Editing a nanobody against a DUF7673 protein

The surface this binder covers is a largely helical patch on a DUF7673 domain-containing protein from Burkholderiales, where aromatic and aliphatic side chains lie among amides and acids. The binder is a 120-residue nanobody, numbered sequentially and not by an antibody scheme. All structures and outcomes here come from computation, and none has been measured.

Target sequence, possibly one domain of the protein: MATLTDKEIEALRRLIGHAKRDSGQSRRVADFLLAWWNAAQCGGFDFTSMWGCDEAIIEDMITVFAFIGRNNAYPDSLGFESDFVAIIHEWRPELEE

Starting binder: QVQLVESGGGLVQPGGSLRLSCAASGFTFSIHDMSWVRQAPGEGFEWVSSIDPYGTVHDGDSAKGRFTTSRDDAKNTLYLQMSNLQPEDTGVYYCATTIGNPYAPYIRSWGQGTQVTVSS

Computed backbone of the complex, before any changes:
Amino acid sequence: MATLTDKEIEALRRLIGHAKRDSGQSRRVADFLLAWWNAAQCGGFDFTSMWGCDEAIIEDMITVFAFIGRNNAYPDSLGFESDFVAIIHEWRPELEE
Amino acid sequence: QVQLVESGGGLVQPGGSLRLSCAASGFTFSIHDMSWVRQAPGEGFEWVSSIDPYGTVHDGDSAKGRFTTSRDDAKNTLYLQMSNLQPEDTGVYYCATTIGNPYAPYIRSWGQGTQVTVSS
Repeated sequence: MATLTDKEIEALRRLIGHAKRDSGQSRRVADFLLAWWNAAQCGGFDFTSMWGCDEAIIEDMITVFAFIGRNNAYPDSLGFESDFVAIIHEWRPELEE
Repeated sequence: QVQLVESGGGLVQPGGSLRLSCAASGFTFSIHDMSWVRQAPGEGFEWVSSIDPYGTVHDGDSAKGRFTTSRDDAKNTLYLQMSNLQPEDTGVYYCATTIGNPYAPYIRSWGQGTQVTVSS
């Protein structure tokens, strides 16, 4: 069963925190996270969107991306379902119609 | 208002087949993940299958090899073709709109369900 390290947990929590805000970086972080959960439904992630993010956010994306690439686990199976539903509410409200 | 109305359930003998339909309205069907979920008497809900906006199907263990999920976006209709039905498939089958993980989706809206009974 895949598990996050403490470093990966903290990176993911920071990204979730950013994604719940209402800024240009917040949208880019939400796009990154939601592409992991379900790109067919939520859209993919344009890698050049990282260029519009603070360095600390980019480093956290790299940490989480490395986890995703090495482990076949969705964020709801890792205990983050309610957080990702909240991100849908903020950034994909059409899916809640 | 989201509305999901299932039909096509009934009584069949073991080994038989049924085709369930779900008529959807009140939302943009073509952009939503849709799922079939079932509940056997006295038991919890079991996810049966999901289908995404591109038509890609993800099956649960109960559906693999026996059930085929499809959608017709022009008719706002979700389908479940069930074959080789067994008594353990007995239950109420629900159509649902869902989000997130295609193998364990978060359910947004439910239909009223249609009864499937498999007995000799």

The binder's CDR1 and CDR2 loops meet target N38, A40 and Q41, with CDR1 also reaching E94 and L95. CDR3 runs across target W37, N38, Q41, Y74, D76, E81, V85, I88 and E96. Each round edits the binder and compares it with the parent, the best design so far.

Round 1 makes D33H in CDR1, where the aspartate hydrogen-bonds to target N38 and rests against Q41. Carrying D33H, the binder is predicted to be greatly impaired in binding. It has no reliable placement on the target, perhaps because the imidazole ring cannot reproduce the aspartate's polar geometry. The starting design remains the parent.

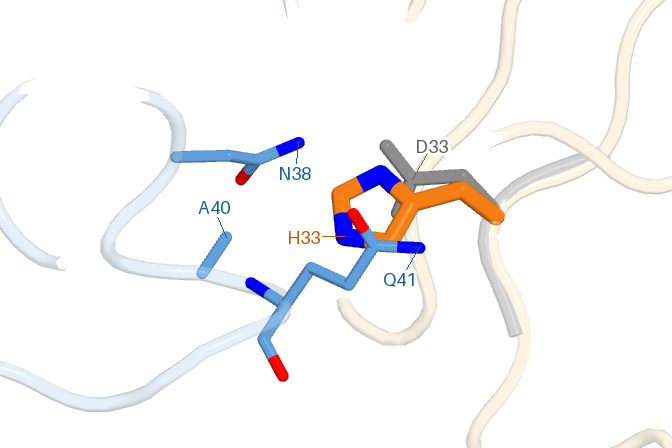
D33H laid onto the parent's pose near target N38, A40 and Q41, with the old side chain gray, the new one orange and target residues blue. Only one of the repeated predictions is pictured each time, with dashes for its possible hydrogen bonds; some don't hold up in repeat predictions, and the text doesn't count them.

Round 2 combines G100V+R108K in CDR3. The G100 backbone hydrogen-bonds to target N38 and Q41, while R108 forms a salt bridge with target E96. This variant is expected to underperform the parent by a wide margin, and its position is uncertain. Lysine keeps the charge, so the valine branch beside a bonded backbone is the likelier culprit, though the pair cannot establish that. Both edits are dropped.

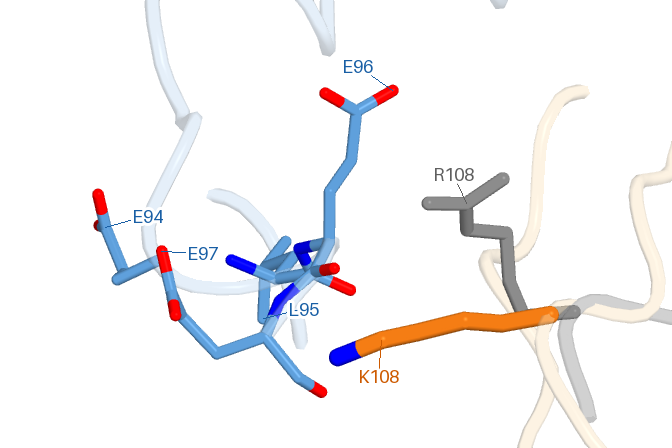
R108K overlaid on the parent's pose, with target E94, L95, E96 and E97.

Round 3 tries T98G, at a CDR3 residue whose backbone hydrogen-bonds to target Q41. Predicted affinity decreases relative to the parent. The bond survives, so the contacts do not explain the loss; glycine may leave the base of the loop too flexible. The threonine stays.

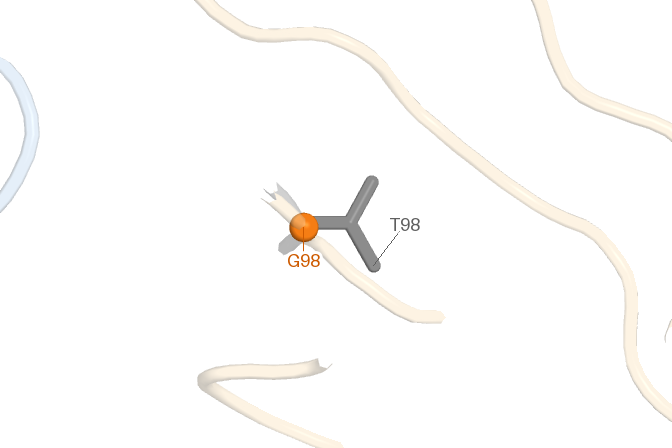
T98G, with no target residue near enough to draw.

Round 4 makes D33T+P53K. D33 bonds to target N38 and touches Q41, and P53 in CDR2 only grazes target A40. With this pair, the binder is improved in modelled binding. T33 now hydrogen-bonds to Q41, while K53 just brushes A40 and Q41. Binder H32 gains a hydrogen bond to the backbone of target E97, and binder D52 loses contact with A40. A small, neutral hydroxyl may suit the glutamine, and the added net positive charge may suit an acidic target, but neither edit is isolated. This variant becomes the parent.

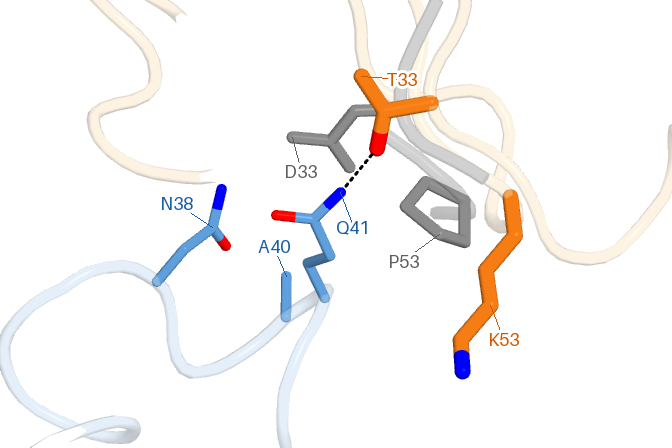
D33T+P53K beside target N38, A40 and Q41.

Round 5 tests T33S+Y54A. T33 bonds to target Q41, and Y54 in CDR2 lies against target A40. The variant is predicted to underperform the parent and is set aside. Serine preserves the hydrogen bond, but A54 makes no lasting contact. Uncovering A40 is a plausible cost, although the missing threonine methyl could matter too.

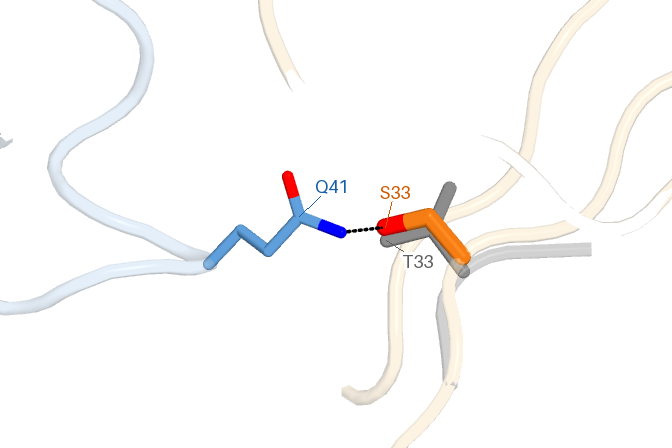
T33S next to target Q41.

Round 6 pairs T98E+N101F. T98 bonds through its backbone to target Q41; N101 contacts target Y74 and D76 and hydrogen-bonds to the latter. Computed affinity falls far below the parent's, with no dependable binding arrangement. Phenylalanine cannot donate a bond to D76, and glutamate brings negative charge toward an acidic surface. Either could be responsible, and neither is kept.

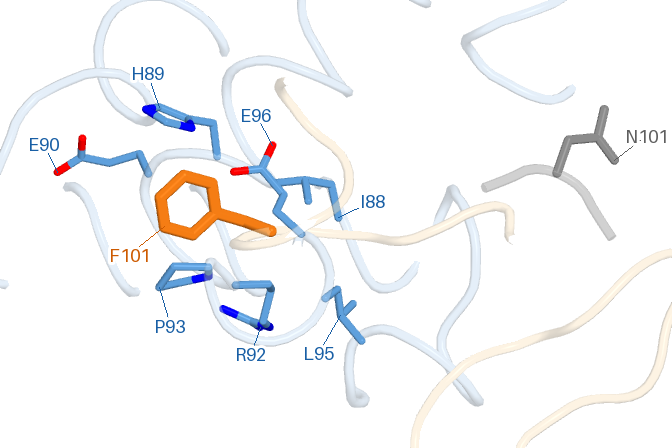
N101F laid onto the parent's pose, with target I88, H89, E90, R92, P93, L95 and E96 drawn.

Round 7 makes Y54K+G100E, replacing the ring on target A40 and the glycine bonded to target N38 and Q41. Carrying both, the binder is severely impaired in predicted binding and cannot be placed with confidence. Glutamate may crowd the close backbone approach at position 100, while lysine offers A40 no flat face. The parent is unchanged.

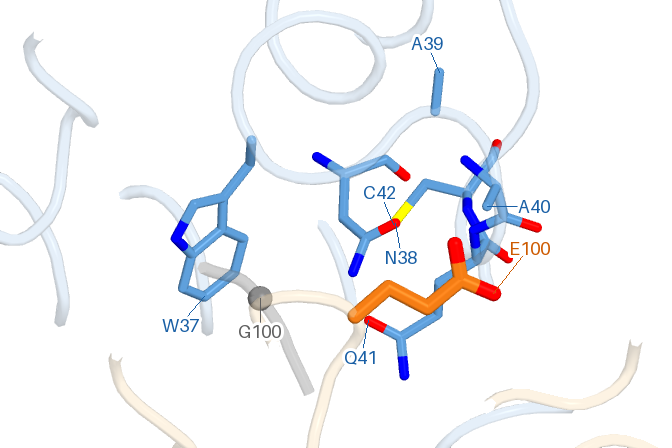
G100E overlaid on the parent's pose among target W37, N38, A39, A40, Q41 and C42.

Round 8 introduces I99H+Y106E in CDR3. I99 nestles against target W37, Q41 and I88, and Y106 covers target E81 and V85. This binder is expected to fall well short of the parent, and no convincing complex emerges. Both edits put more polar groups against hydrophobic side chains, and binder E106 could also repel target E81. The pair is discarded.

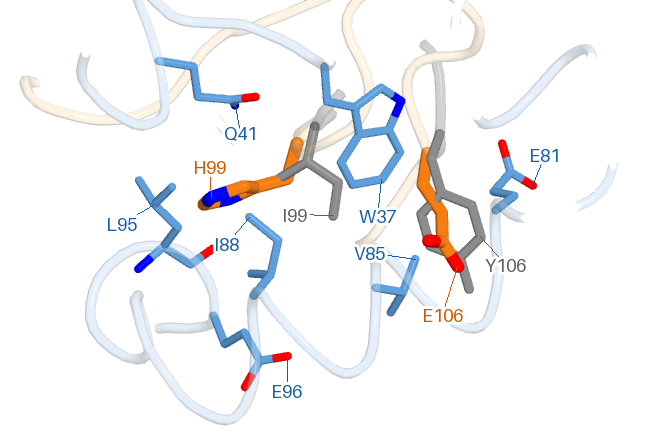
I99H+Y106E on the parent's pose, with target W37, Q41, E81, V85, I88, L95 and E96.

Round 9 tries P102Q+A104S. P102 sits against target Y74, whereas A104 hardly reaches target D76. Modelled affinity drops sharply relative to the parent, and the binder's placement is unresolved. Proline both restrains a loop and stacks well on aromatic rings, so its loss may outweigh the small change at 104. Neither edit is carried forward.

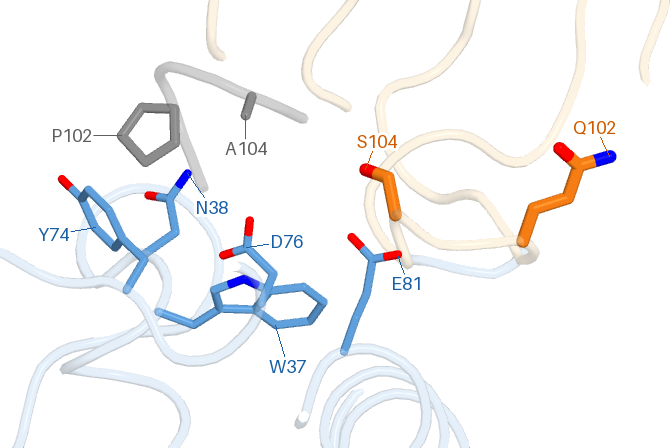
P102Q+A104S superposed on the parent's pose near target W37, N38, Y74, D76 and E81.

Round 10 makes G100I alone, at the glycine whose backbone bonds to target N38 and Q41. With this single edit, predicted binding is greatly impaired, and the model finds no trustworthy fit. Changing this position is therefore enough to do the damage. As with valine and glutamate, the likely explanation is that a side chain lacks room, or that the loop needs a backbone shape glycine adopts easily. G100 stays.

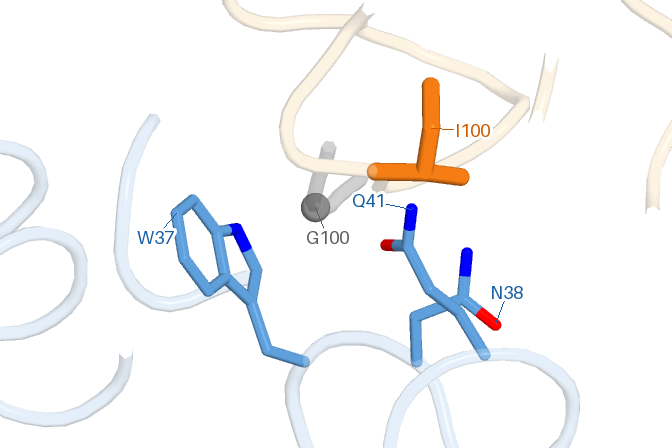
G100I laid onto the parent's pose beside target W37, N38 and Q41.

Round 11 tests R108L, replacing the arginine that lies along target E96 and forms a salt bridge with it. The variant is predicted to outperform the parent. Leucine still touches E96, and binder H32 gains a hydrogen bond to the backbone of target E94. The salt bridge appears dispensable: exposed ion pairs often contribute little, and a shorter side chain may let this end of the target settle against CDR1. R108L joins the parent.

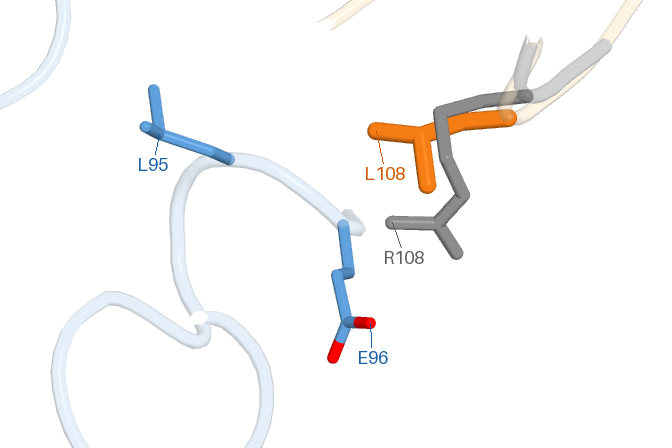
R108L beside target L95 and E96.

Round 12 combines T33Y+Y54F, at the threonine bonded to target Q41 and the tyrosine on target A40. Computed affinity is lower than the parent's. F54 maintains the A40 contact, but Y33 leans on Q41 without a hydrogen bond, and binder H32 loses its packing against target L95. A ring at 33 may be awkward, as histidine also suggests, though the lost hydroxyl at 54 could contribute. The parent stands.

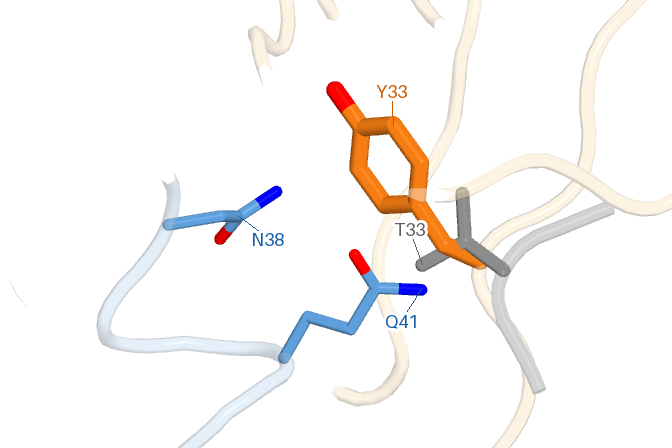
T33Y with target N38 and Q41.

Round 13 makes T98I+A104V. The T98 backbone bonds to target Q41, and A104 lies at the fringe of target D76 and E81. Carrying these edits, the binder is heavily impaired in modelled binding, with no well-defined complex. Neither original side chain makes much target contact, so the added bulk may instead distort CDR3. Both edits are rejected.

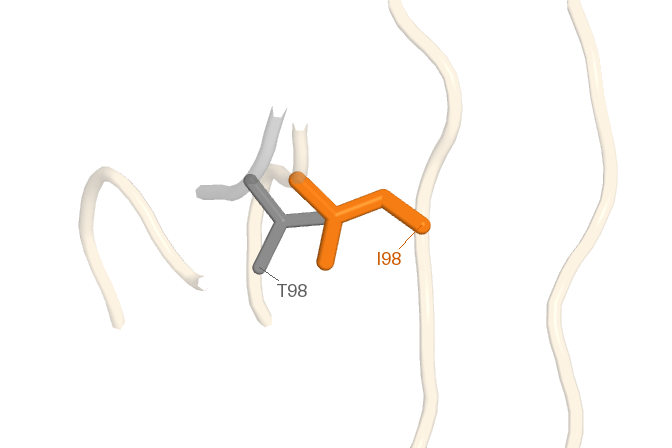
T98I, with no target residue within drawing range.

Round 14 tries P102F, exchanging the proline that rests on target Y74. This binder is expected to underperform the parent badly, and its position is again uncertain. Since a hydrophobic ring does not rescue the site any more than glutamine did, the proline's compact shape and backbone restraint probably matter more than hydrophobicity alone. P102 is retained.

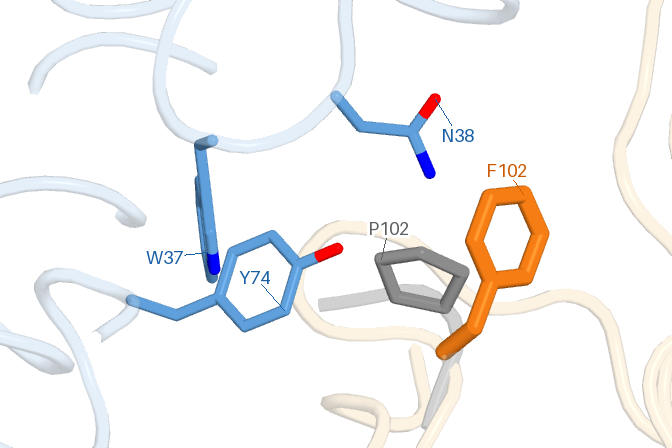
P102F near target W37, N38 and Y74.

Round 15 pairs G100D+Y106D. G100 bonds to target N38 and Q41, and Y106 spans target E81 and V85. Predicted affinity is far lower than the parent's, and no credible arrangement is found. Losing the glycine could suffice, although aspartate at 106 also trades an aromatic surface for a charge near E81. The pair is dropped.

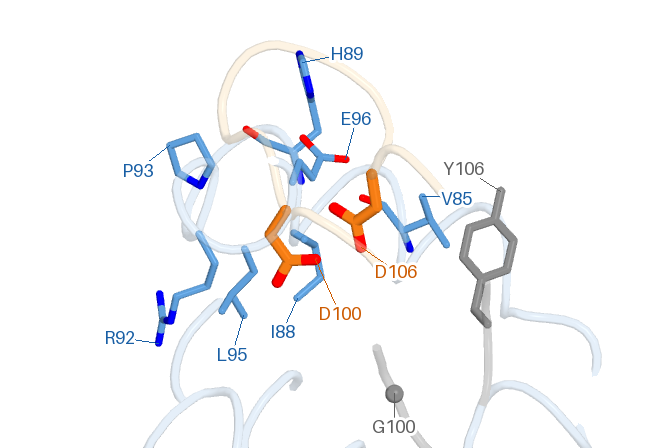
G100D+Y106D overlaid on the parent's pose, with target V85, I88, H89, R92, P93, L95 and E96 drawn.

Round 16 makes I31A+Y103F. I31 in CDR1 contacts target E94, while Y103 in this parent only skims target Y74. With both edits, the binder is essentially unchanged in predicted binding. A31 has no persistent contact, F103 settles against Y74, binder I99 reaches target L95, and binder H32 loses its bond to the target E97 backbone. These gains and losses may cancel, or each may be minor. The parent is kept.

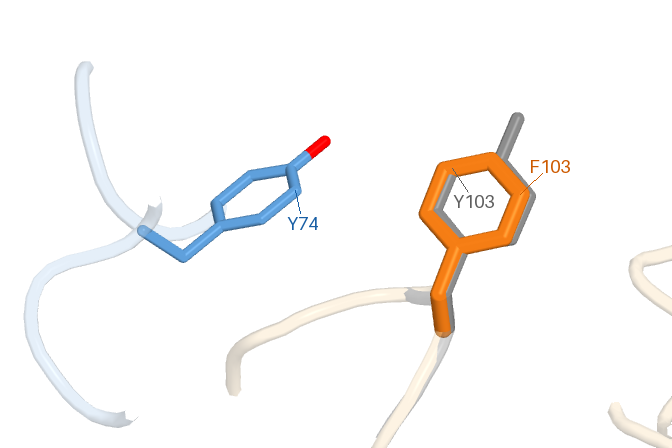
Y103F beside target Y74.

Round 17 tests F27R+L108N. F27 in CDR1 lies against target E97, and L108 against target E96. The variant is modelled to outperform the parent and replaces it. R27 makes no steady target contact, while N108 still meets E96. Binder I99 gains target L95 but leaves Q41, and binder Y106 gains target W37; binder H32 gives up its bonds to the backbones of target E94 and L95. Better hydrophobic packing by CDR3 may explain the gain, as may long-range attraction between arginine and the acidic target. Neither edit can take the credit alone.

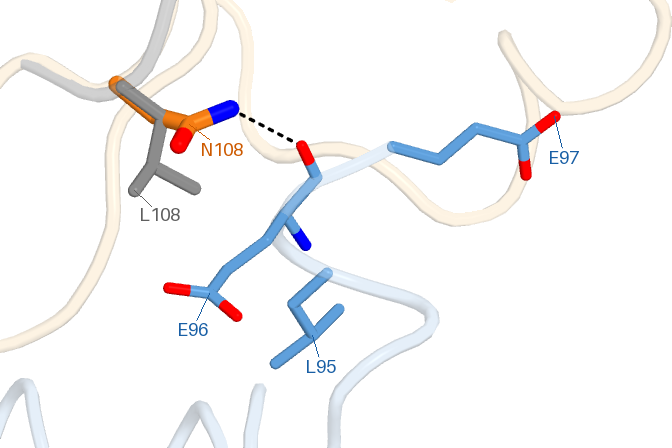
L108N near target L95, E96 and E97.

Round 18 combines T28K+G100W. T28 in CDR1 scarcely contacts target E97, and G100 retains its backbone bonds to target N38 and Q41. Expected affinity decreases steeply relative to the parent, leaving no reliable placement. The large indole is the probable cause, in keeping with every other replacement of G100, though T28K is not tested separately. Neither edit is adopted.

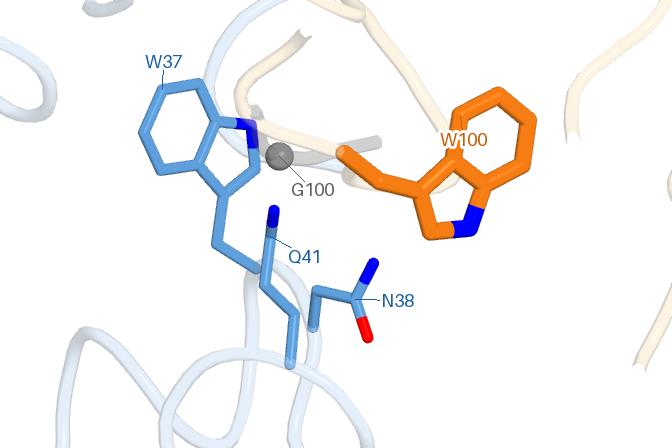
G100W laid onto the parent's pose beside target W37, N38 and Q41.

The best design is the one from round 17, which differs from the start by F27R+D33T+P53K+R108N. It is predicted to bind far better than the starting nanobody, and its interface is modelled with confidence.

Final binder: QVQLVESGGGLVQPGGSLRLSCAASGRTFSIHTMSWVRQAPGEGFEWVSSIDKYGTVHDGDSAKGRFTTSRDDAKNTLYLQMSNLQPEDTGVYYCATTIGNPYAPYINSWGQGTQVTVSS

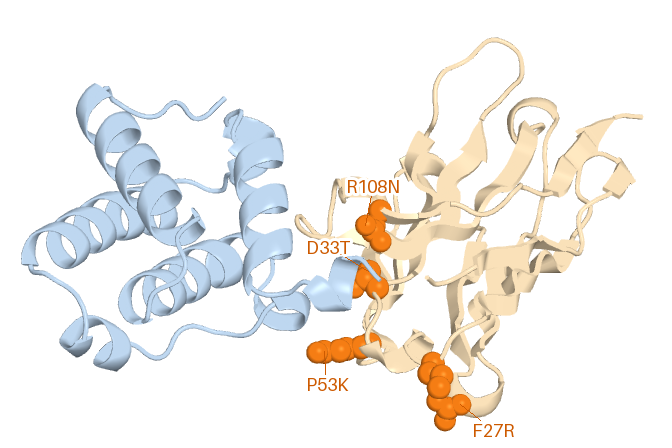
The final complex, with the target pale blue, the binder pale orange and side chains that differ from the start as orange spheres.

The predictions favor a binder whose CDR3 backbone comes close to target N38 and Q41, with glycine at binder position 100 and threonine at 98. They favor proline at 102 against target Y74, with an aromatic neighbor at 103. The best design also keeps a hydrogen-bond donor at 101 for target D76, an aliphatic side chain at 99 for target W37, I88 and L95, and an aromatic one at 106 for target W37, E81 and V85, although these three positions are tested only in pairs.

Around that core, the favored design offers target Q41 a small hydroxyl side chain at binder position 33, covers target A40 with a ring at 54, and meets target E94 and L95 with I31 and H32. At 108, a neutral leucine or asparagine serves against target E96 with no need for a salt bridge. The predictions count against any of the tested side chains at 100, replacing P102, and rings at 33. They also suggest avoiding new acidic residues in CDR3, though each of those comes with a second edit.